Designing a minibinder against a bacterial serine/threonine phosphatase

A surface that mixes exposed hydrophobic side chains with acidic and basic ones poses an awkward problem: a binder has to cover the greasy parts without stranding the charges beside them. The site here, spread over strands, loops and a helix of a serine/threonine-protein phosphatase from Alcanivoracaceae, was of that kind. All structures and binding outcomes below came from computation, and none was measured.

Target sequence: MSTWRYCALTDTGVRRKHNEDAIMAAPATGLWAVADGMGGHEAGDLASGMIVEALSALPRPDNFSLFVDAVEQALQDVNSRIRAHADQAFEGRMMGSTVVALLLAEGYGACVWAGDSRLYRWRDQQLEQLSRDHSQVQRLLDAGVISEEEADSHPNANVITRAVGGAAHLVVDVAMLDVTPGDRFLLCSDGLYNELDRNALALGLQQPDVETSAQHLLQAALQAGARDNVSVIVVEAADEA

Starting 76-residue minibinder: MSEGLDPREFEAEFQALIRRFRELAGRDLESLDLADLFPPSRDFVPLELERLSDRSYAVRLRSRSGRRYTAILSAA

A model of the two together, with the target as the first chain:
Amino acid sequence: MSTWRYCALTDTGVRRKHNEDAIMAAPATGLWAVADGMGGHEAGDLASGMIVEALSALPRPDNFSLFVDAVEQALQDVNSRIRAHADQAFEGRMMGSTVVALLLAEGYGACVWAGDSRLYRWRDQQLEQLSRDHSQVQRLLDAGVISEEEADSHPNANVITRAVGGAAHLVVDVAMLDVTPGDRFLLCSDGLYNELDRNALALGLQQPDVETSAQHLLQAALQAGARDNVSVIVVEAADEA
Amino acid sequence: MSEGLDPREFEAEFQALIRRFRELAGRDLESLDLADLFPPSRDFVPLELERLSDRSYAVRLRSRSGRRYTAILSAA
Repeated sequence: MSTWRYCALTDTGVRRKHNEDAIMAAPATGLWAVADGMGGHEAGDLASGMIVEALSALPRPDNFSLFVDAVEQALQDVNSRIRAHADQAFEGRMMGSTVVALLLAEGYGACVWAGDSRLYRWRDQQLEQLSRDHSQVQRLLDAGVISEEEADSHPNANVITRAVGGAAHLVVDVAMLDVTPGDRFLLCSDGLYNELDRNALALGLQQPDVETSAQHLLQAALQAGARDNVSVIVVEAADEA
Repeated sequence: MSEGLDPREFEAEFQALIRRFRELAGRDLESLDLADLFPPSRDFVPLELERLSDRSYAVRLRSRSGRRYTAILSAA
């Protein structure tokens, strides 16, 4: 059977007192996720933790479509629990988290996400973002109101339009993916990609192995200032041949 | 609620889509369209094909159960 190599790292960064990101890795199940929590009074820490706890507890069904459904259902359940907790503990104050999850099988996979945490793929010396941000700037890009150059520096670049816990009805997006041996996947919170441009991300992803890749990316973000929490998971589809 | 596909039929159909895309991509990506990817198929209804890069496409699909998917398919 395929064995997926990975390295998962998270760091508070140099400016924050608390790490409200959460990460999980379940290689036996074929599931990895990054959750970027938000909300004051440690609400974000709790929200991101609830997501990774729920995902870590999932069994893998025999069928991949049922596995995608299980991840979606777990996130819907967490959405309801976050909202109930916010109403009880914070009088309805914002409590929520992004999520980006990678599900792998032999030869294919899926990405499930809400918010602006990202999945990238490194294949044949090319970096490609596989998720599509749920953000104000992405809405403006899609509507043709701004260019890609304008989006990178837009004043509202940090404004997200979806989060787990953000609305009564959670909408996640799902992309189904082809996977070839040697593919590298990067899951990350915005603390990584706000510090590192695409060339810097590519440099980290071309390192010899997943451990060196993840460590390189994290250290580069810290050296660049790491104004936010930084989370990185690098996952590699093994070469079977 | 719509009934989903038999688990094994869904995986087989998605694997077949991947293989068909790779076969066509080895020939001519610039003229690829939905009809080329989807000879009559029981399990997926193609809705839209969007080119993402020189080597990749987003294919928007509907399964037999009515669930919508995006498949990101890339040439090797």

Each variant was built on the best design so far, called the parent. Edits always refer to the binder, which began without a reliable bound pose.

The first variant combined p.Arg55Tyr, p.Arg60Ile and p.Arg67Asn and was predicted to impair binding. It removed positive charge from a loop and the second and third strands. Neither it nor the parent docked convincingly, so contacts could not explain the difference.

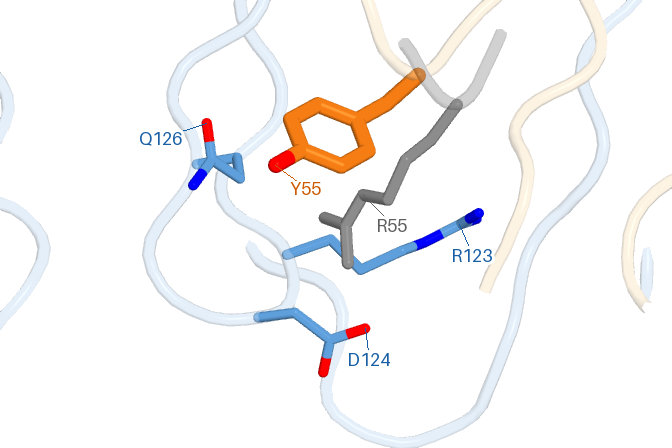
The p.Arg55Tyr edit near target Arg123, Asp124 and Gln126, with the old side chain gray, the new one orange and target residues blue. The close-ups each come from a single predicted structure, whose polar contacts are dashed; the text goes by what most predictions agree on, which may be fewer bonds.

Together, p.Asp6Glu, p.Glu9Met and p.Ala76Arg were predicted to improve binding. A credible pose appeared, with the terminal Arg76 brushing target Arg123 and Asp124, although Glu6 and Met9 in the first helix made no steady contact. These sparse contacts did not reveal which edit helped. All three were carried forward.

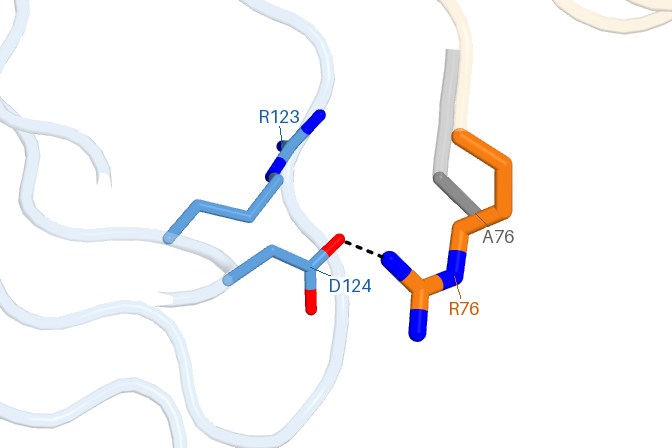
The p.Ala76Arg edit beside target Arg123 and Asp124.

Next came p.Ser53Asp, p.Arg55Gln and p.Ala71Ser, predicted to impair binding severely. In the parent these positions lightly touched target Glu128, Gln126 and Met176, respectively, and the variant lost its defined pose. An aspartate near Glu128 may have been repelled, though that edit was not tested alone.

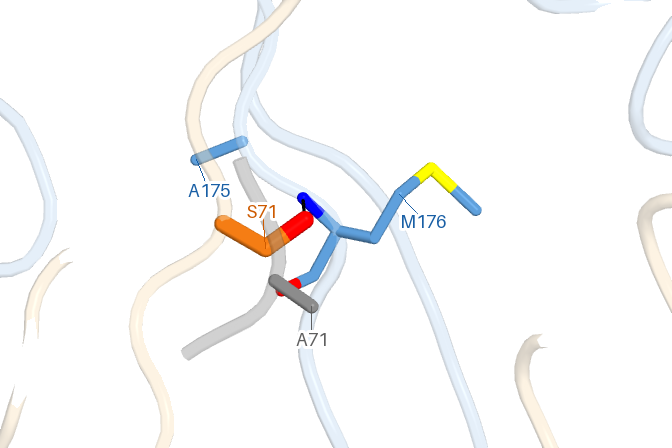
The p.Ala71Ser edit near target Ala175 and Met176.

With p.Pro7Glu, p.Glu11Arg and p.Ser53Met, predicted binding was greatly impaired. Binder Pro7 had rested against target Asn63, and Glu11, in the following loop, had hydrogen-bonded and packed with Tyr108. No reliable pose remained. Reversing the charge at position 11 was one plausible cause among the three changes.

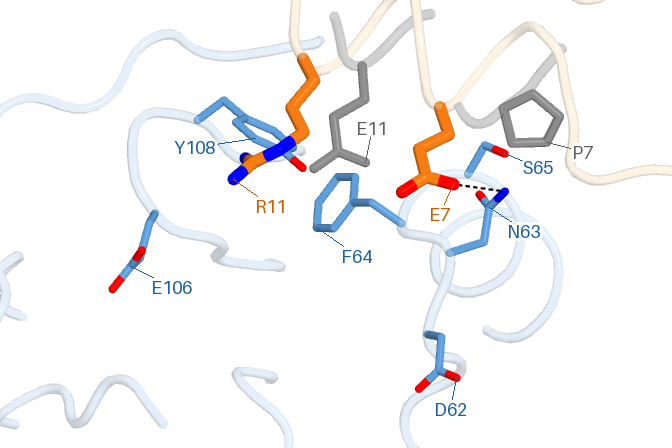
The p.Pro7Glu and p.Glu11Arg edits near target Asn63, Phe64, Ser65 and Tyr108.

The combination of p.Leu52Ala, p.Arg55Gly and p.Thr70Val was also predicted to impair binding sharply, and it failed to dock consistently. Binder Leu52 and Arg55 had only grazed the target, whereas Thr70 in the third strand had packed on target Ala175 and formed backbone hydrogen bonds with Val174 and Met176. Valine can make the same backbone bonds, so the contacts offered no clear explanation.

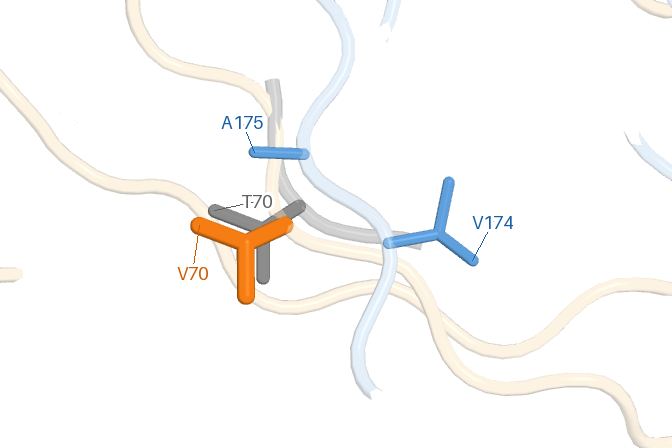
The p.Thr70Val edit beside target Val174 and Ala175.

On its own, p.Tyr69Leu left predicted binding essentially unchanged. The third-strand tyrosine had packed on target Met176, while leucine only skimmed Val174 and Met176. Elsewhere, binder Arg55 gained a salt bridge to target Asp124. The aromatic ring seemed dispensable in this parent, but the edit was not kept.

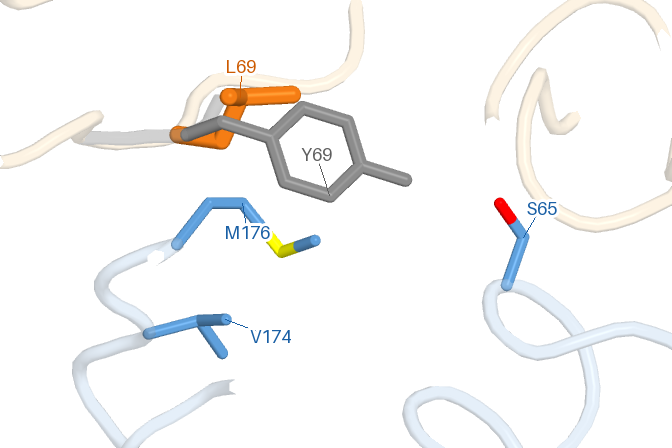
The p.Tyr69Leu edit near target Ser65, Val174 and Met176.

The single edit p.Gln15Pro was predicted to improve binding greatly. Glutamine in the second helix had packed on target Tyr108, which proline hardly reached. The gains lay nearby: binder Met9 packed on target Met176, and Phe10 packed on Val68 and made a backbone hydrogen bond to Ser65. Binder Glu11 stopped packing on Tyr108, and Ile72 on Ala175. Proline restricts the backbone and probably helped seat the preceding loop. This variant became the parent.

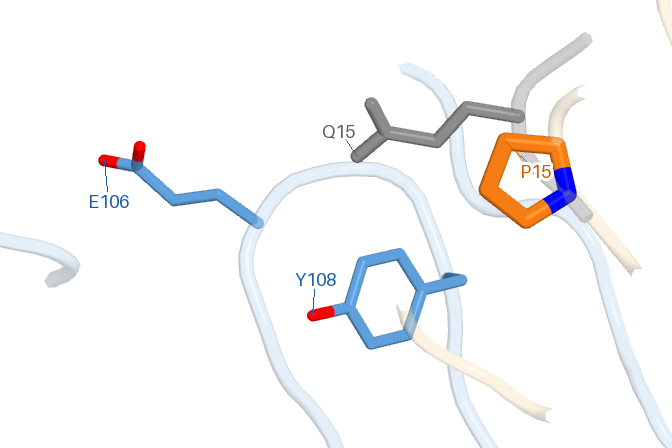
The p.Gln15Pro edit near target Glu106 and Tyr108.

Adding p.Pro7Ala, p.Leu29Ile and p.Thr70Ile was predicted to improve binding. Ala7 kept the backbone hydrogen bond to target Asn63, and position 29 still had no steady contact. Ile70 preserved threonine's strand pairing and Ala175 contact while also reaching target Trp113 and Asp173, and binder Arg55 now packed on Gln126. A larger nonpolar side chain against tryptophan was an attractive explanation, though it was never isolated. All three edits were retained.

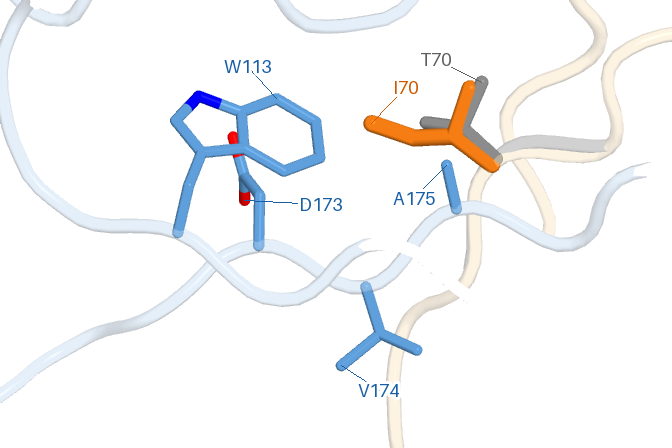
The p.Thr70Ile edit among target Trp113, Asp173, Val174 and Ala175.

A variant carrying p.Glu6Gln, p.Arg8Glu and p.Glu11Ile was predicted to impair binding. Binder Glu11 had hydrogen-bonded to target Asn63 and Ser65 and to the backbone of Phe64 and Ser65. Isoleucine instead packed on Phe64, Ser65, Tyr108 and Met176. Position 8 still just grazed Ser65, but binder positions 6 and 7 lost their backbone hydrogen bonds, Met9 left Met176, and Phe10 left Phe64. The added packing, including some by Ser53 and Ile72, apparently could not replace the polar network and its neighbouring contacts.

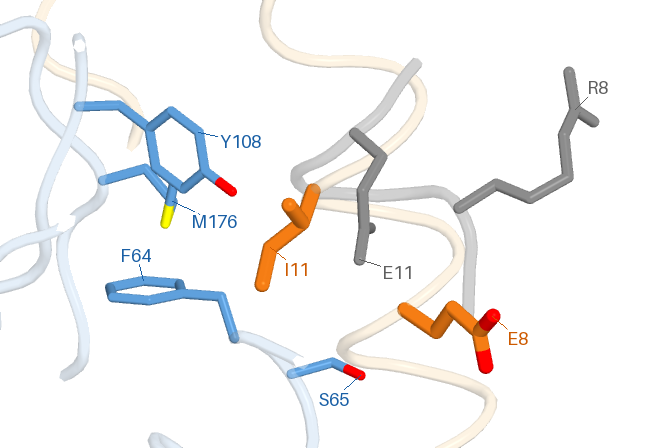
The p.Glu11Ile and p.Arg8Glu edits near target Phe64, Ser65, Tyr108 and Met176, with the old binder laid onto the new pose.

For p.Met1Tyr, p.Phe10Asn and p.Ile72Phe, the prediction was heavily impaired binding, with no dependable pose. Met1 had made no steady contact, but Phe10 had nestled among target Phe64, Ser65, Val68, Tyr108, Ala110 and Met176, a largely hydrophobic patch poorly suited to a small amide. Binder Ile72 had paired with the backbone of Met176 and packed on Leu177, where a ring might not fit. Either change could have been responsible.

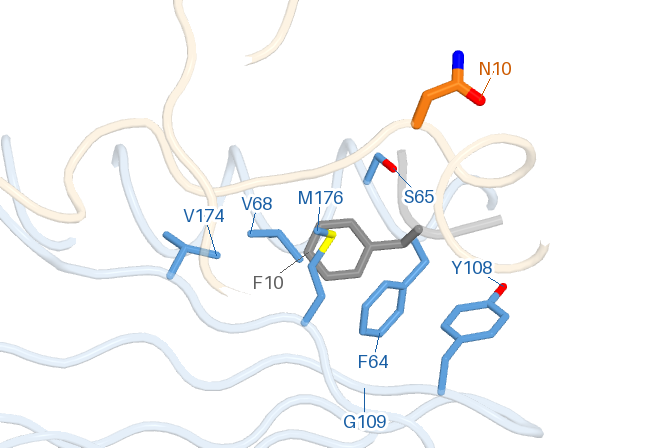
The p.Phe10Asn edit near target Phe64, Val68, Tyr108 and Met176, with the variant laid onto the parent's pose.

The edit p.Asp33Thr made no appreciable difference to predicted binding. Neither side chain at this loop position engaged the target steadily, and the parent stayed.

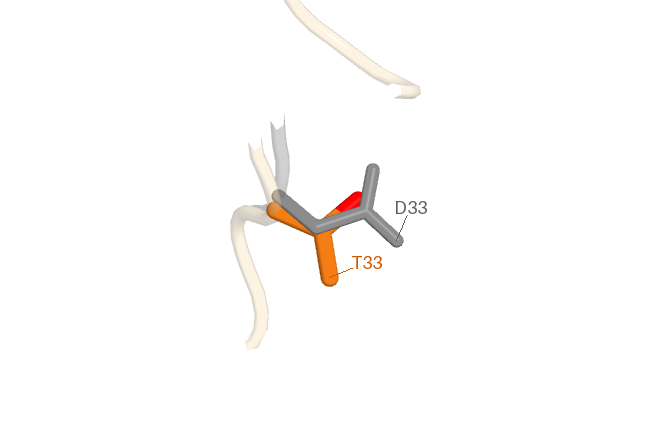
The p.Asp33Thr edit, with no target residue close enough to draw.

Next door, p.Leu34Ala was predicted to impair binding. Neither leucine nor alanine held a target contact, yet binder Arg55 lost its packing on target Gln126. The leucine may have supported the binder's own fold, although the interface contacts could not establish that.

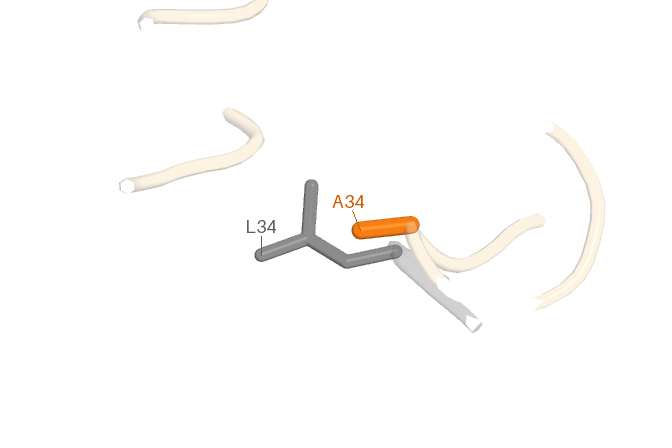
The p.Leu34Ala edit, with no target residue within drawing range.

Combining p.Phe14Trp, p.Arg67Gln and p.Ile72Gln was predicted to impair binding drastically, leaving no settled pose. Binder Phe14 in the second helix had lain across target Met176, Leu177 and Asp178, and Arg67 had formed salt bridges with Asp69 and Glu72. The variant enlarged the ring, removed the charge and put a polar side chain where Ile72 had met target Leu177, so the causes could not be separated.

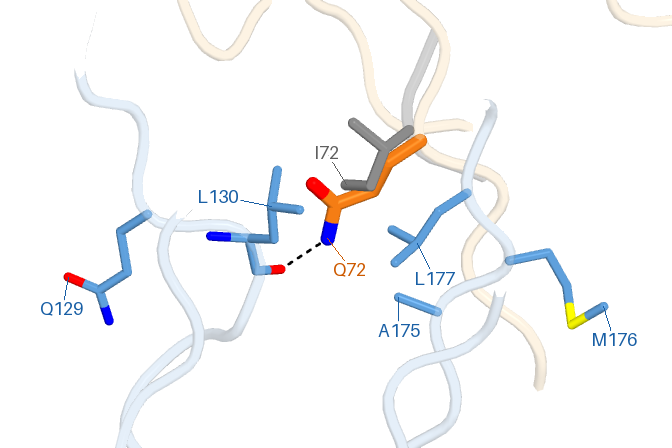
The p.Ile72Gln edit near target Leu130, Ala175, Met176 and Leu177.

Predicted binding was strongly impaired by p.Phe14Leu, p.Pro39Arg and p.Ser53Thr, and again the pose dissolved. Leucine offered less flat surface than Phe14 had laid on the target's strand, and threonine added a branch where Ser53 had hydrogen-bonded to target Glu128. Pro39 had no steady contact, but might have shaped its loop.

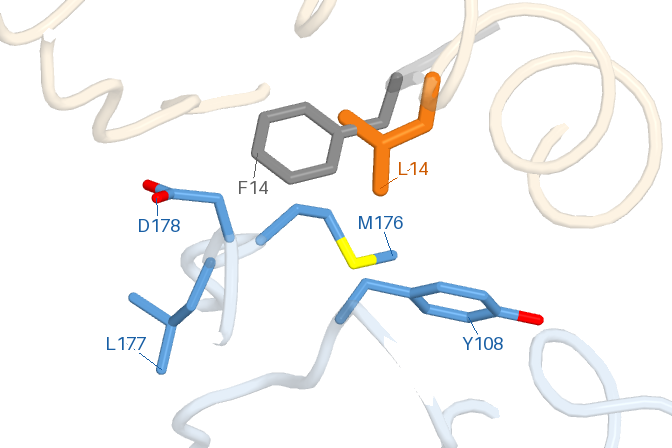
The p.Phe14Leu edit near target Tyr108, Met176, Leu177 and Asp178.

Alone, p.Arg67Ile was predicted to impair binding severely. The third-strand arginine's salt bridges to target Asp69 and Glu72 vanished, and isoleucine found no steady partner. Binder Phe14, Arg55 and Tyr69 also lost packing on Asp178, Gln126 and Val174, respectively. New contacts from binder Ser56 to Arg121, and from Ile72 to Leu130 and Ala175, did not compensate. The positive charge probably anchored this end of the strand against the target's acidic helix.

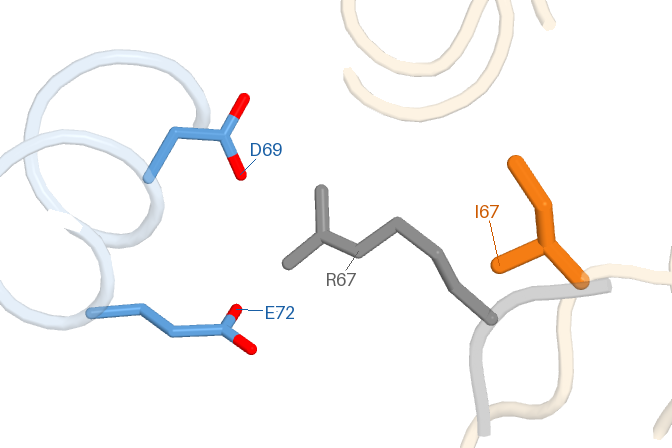
The p.Arg67Ile edit beside target Asp69 and Glu72.

The set p.Phe14Ile, p.Ser56Asp and p.Tyr69Asn was predicted to impair binding greatly and gave no trustworthy pose. Besides removing the Phe14 ring, it placed an acid where Ser56, in the second strand, had hydrogen-bonded to target Glu128. It also put an amide where Tyr69 had covered target Val174 and Met176. Charge repulsion and lost hydrophobic packing could both have contributed.

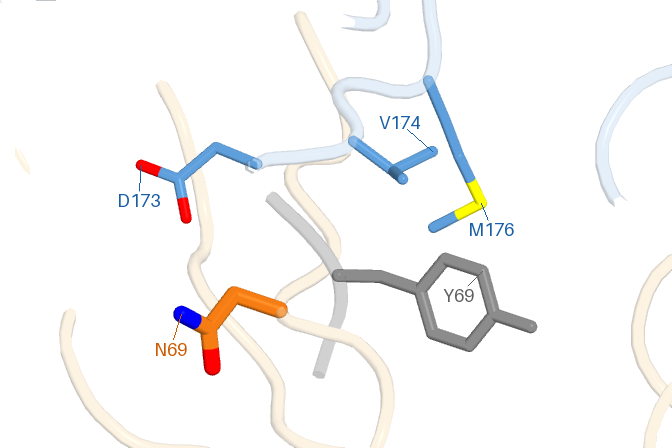
The p.Tyr69Asn edit near target Asp173, Val174 and Met176, with the variant laid onto the parent's pose.

The best design overall carried p.Asp6Glu, p.Pro7Ala, p.Glu9Met, p.Gln15Pro, p.Leu29Ile, p.Thr70Ile and p.Ala76Arg. It had a confidently modelled interface and was predicted to bind far better than the start.

Final sequence: MSEGLEARMFEAEFPALIRRFRELAGRDIESLDLADLFPPSRDFVPLELERLSDRSYAVRLRSRSGRRYIAILSAR

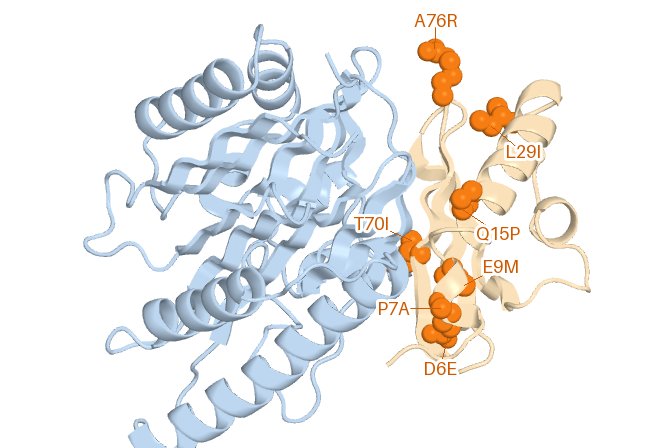
The final complex, with the target pale blue, the binder pale orange and side chains that differ from the start as orange spheres.

The predictions favored a binder that paired its backbone with target Val174 and Met176 through positions 70 and 72, surrounding that pairing with hydrophobic side chains. Ile70 reached target Trp113, Ile72 met Leu177, Phe14 lay along Met176 to Asp178, and Phe10 covered the patch around Phe64, Val68 and Tyr108. Position 69 accepted tyrosine or leucine in an earlier parent. At the polar rim, the favored pattern was Glu11 hydrogen-bonding around target Asn63 to Ser65, small hydroxyls at positions 53 and 56 facing Glu128, and complementary charges: binder Arg22 with target Asp178, Glu50 with Arg132, Arg55 with Asp124, and Arg67 with Asp69 and Glu72.

Single edits gave the firmest support, favoring proline at position 15, arginine at 67 and leucine at 34, even though the proline scarcely met the target and the leucine had no steady contact. The predictions also argued against replacing Phe10, Glu11, Phe14 or Ile72, and against acids facing target Glu128, but those warnings rested on variants with several edits at once.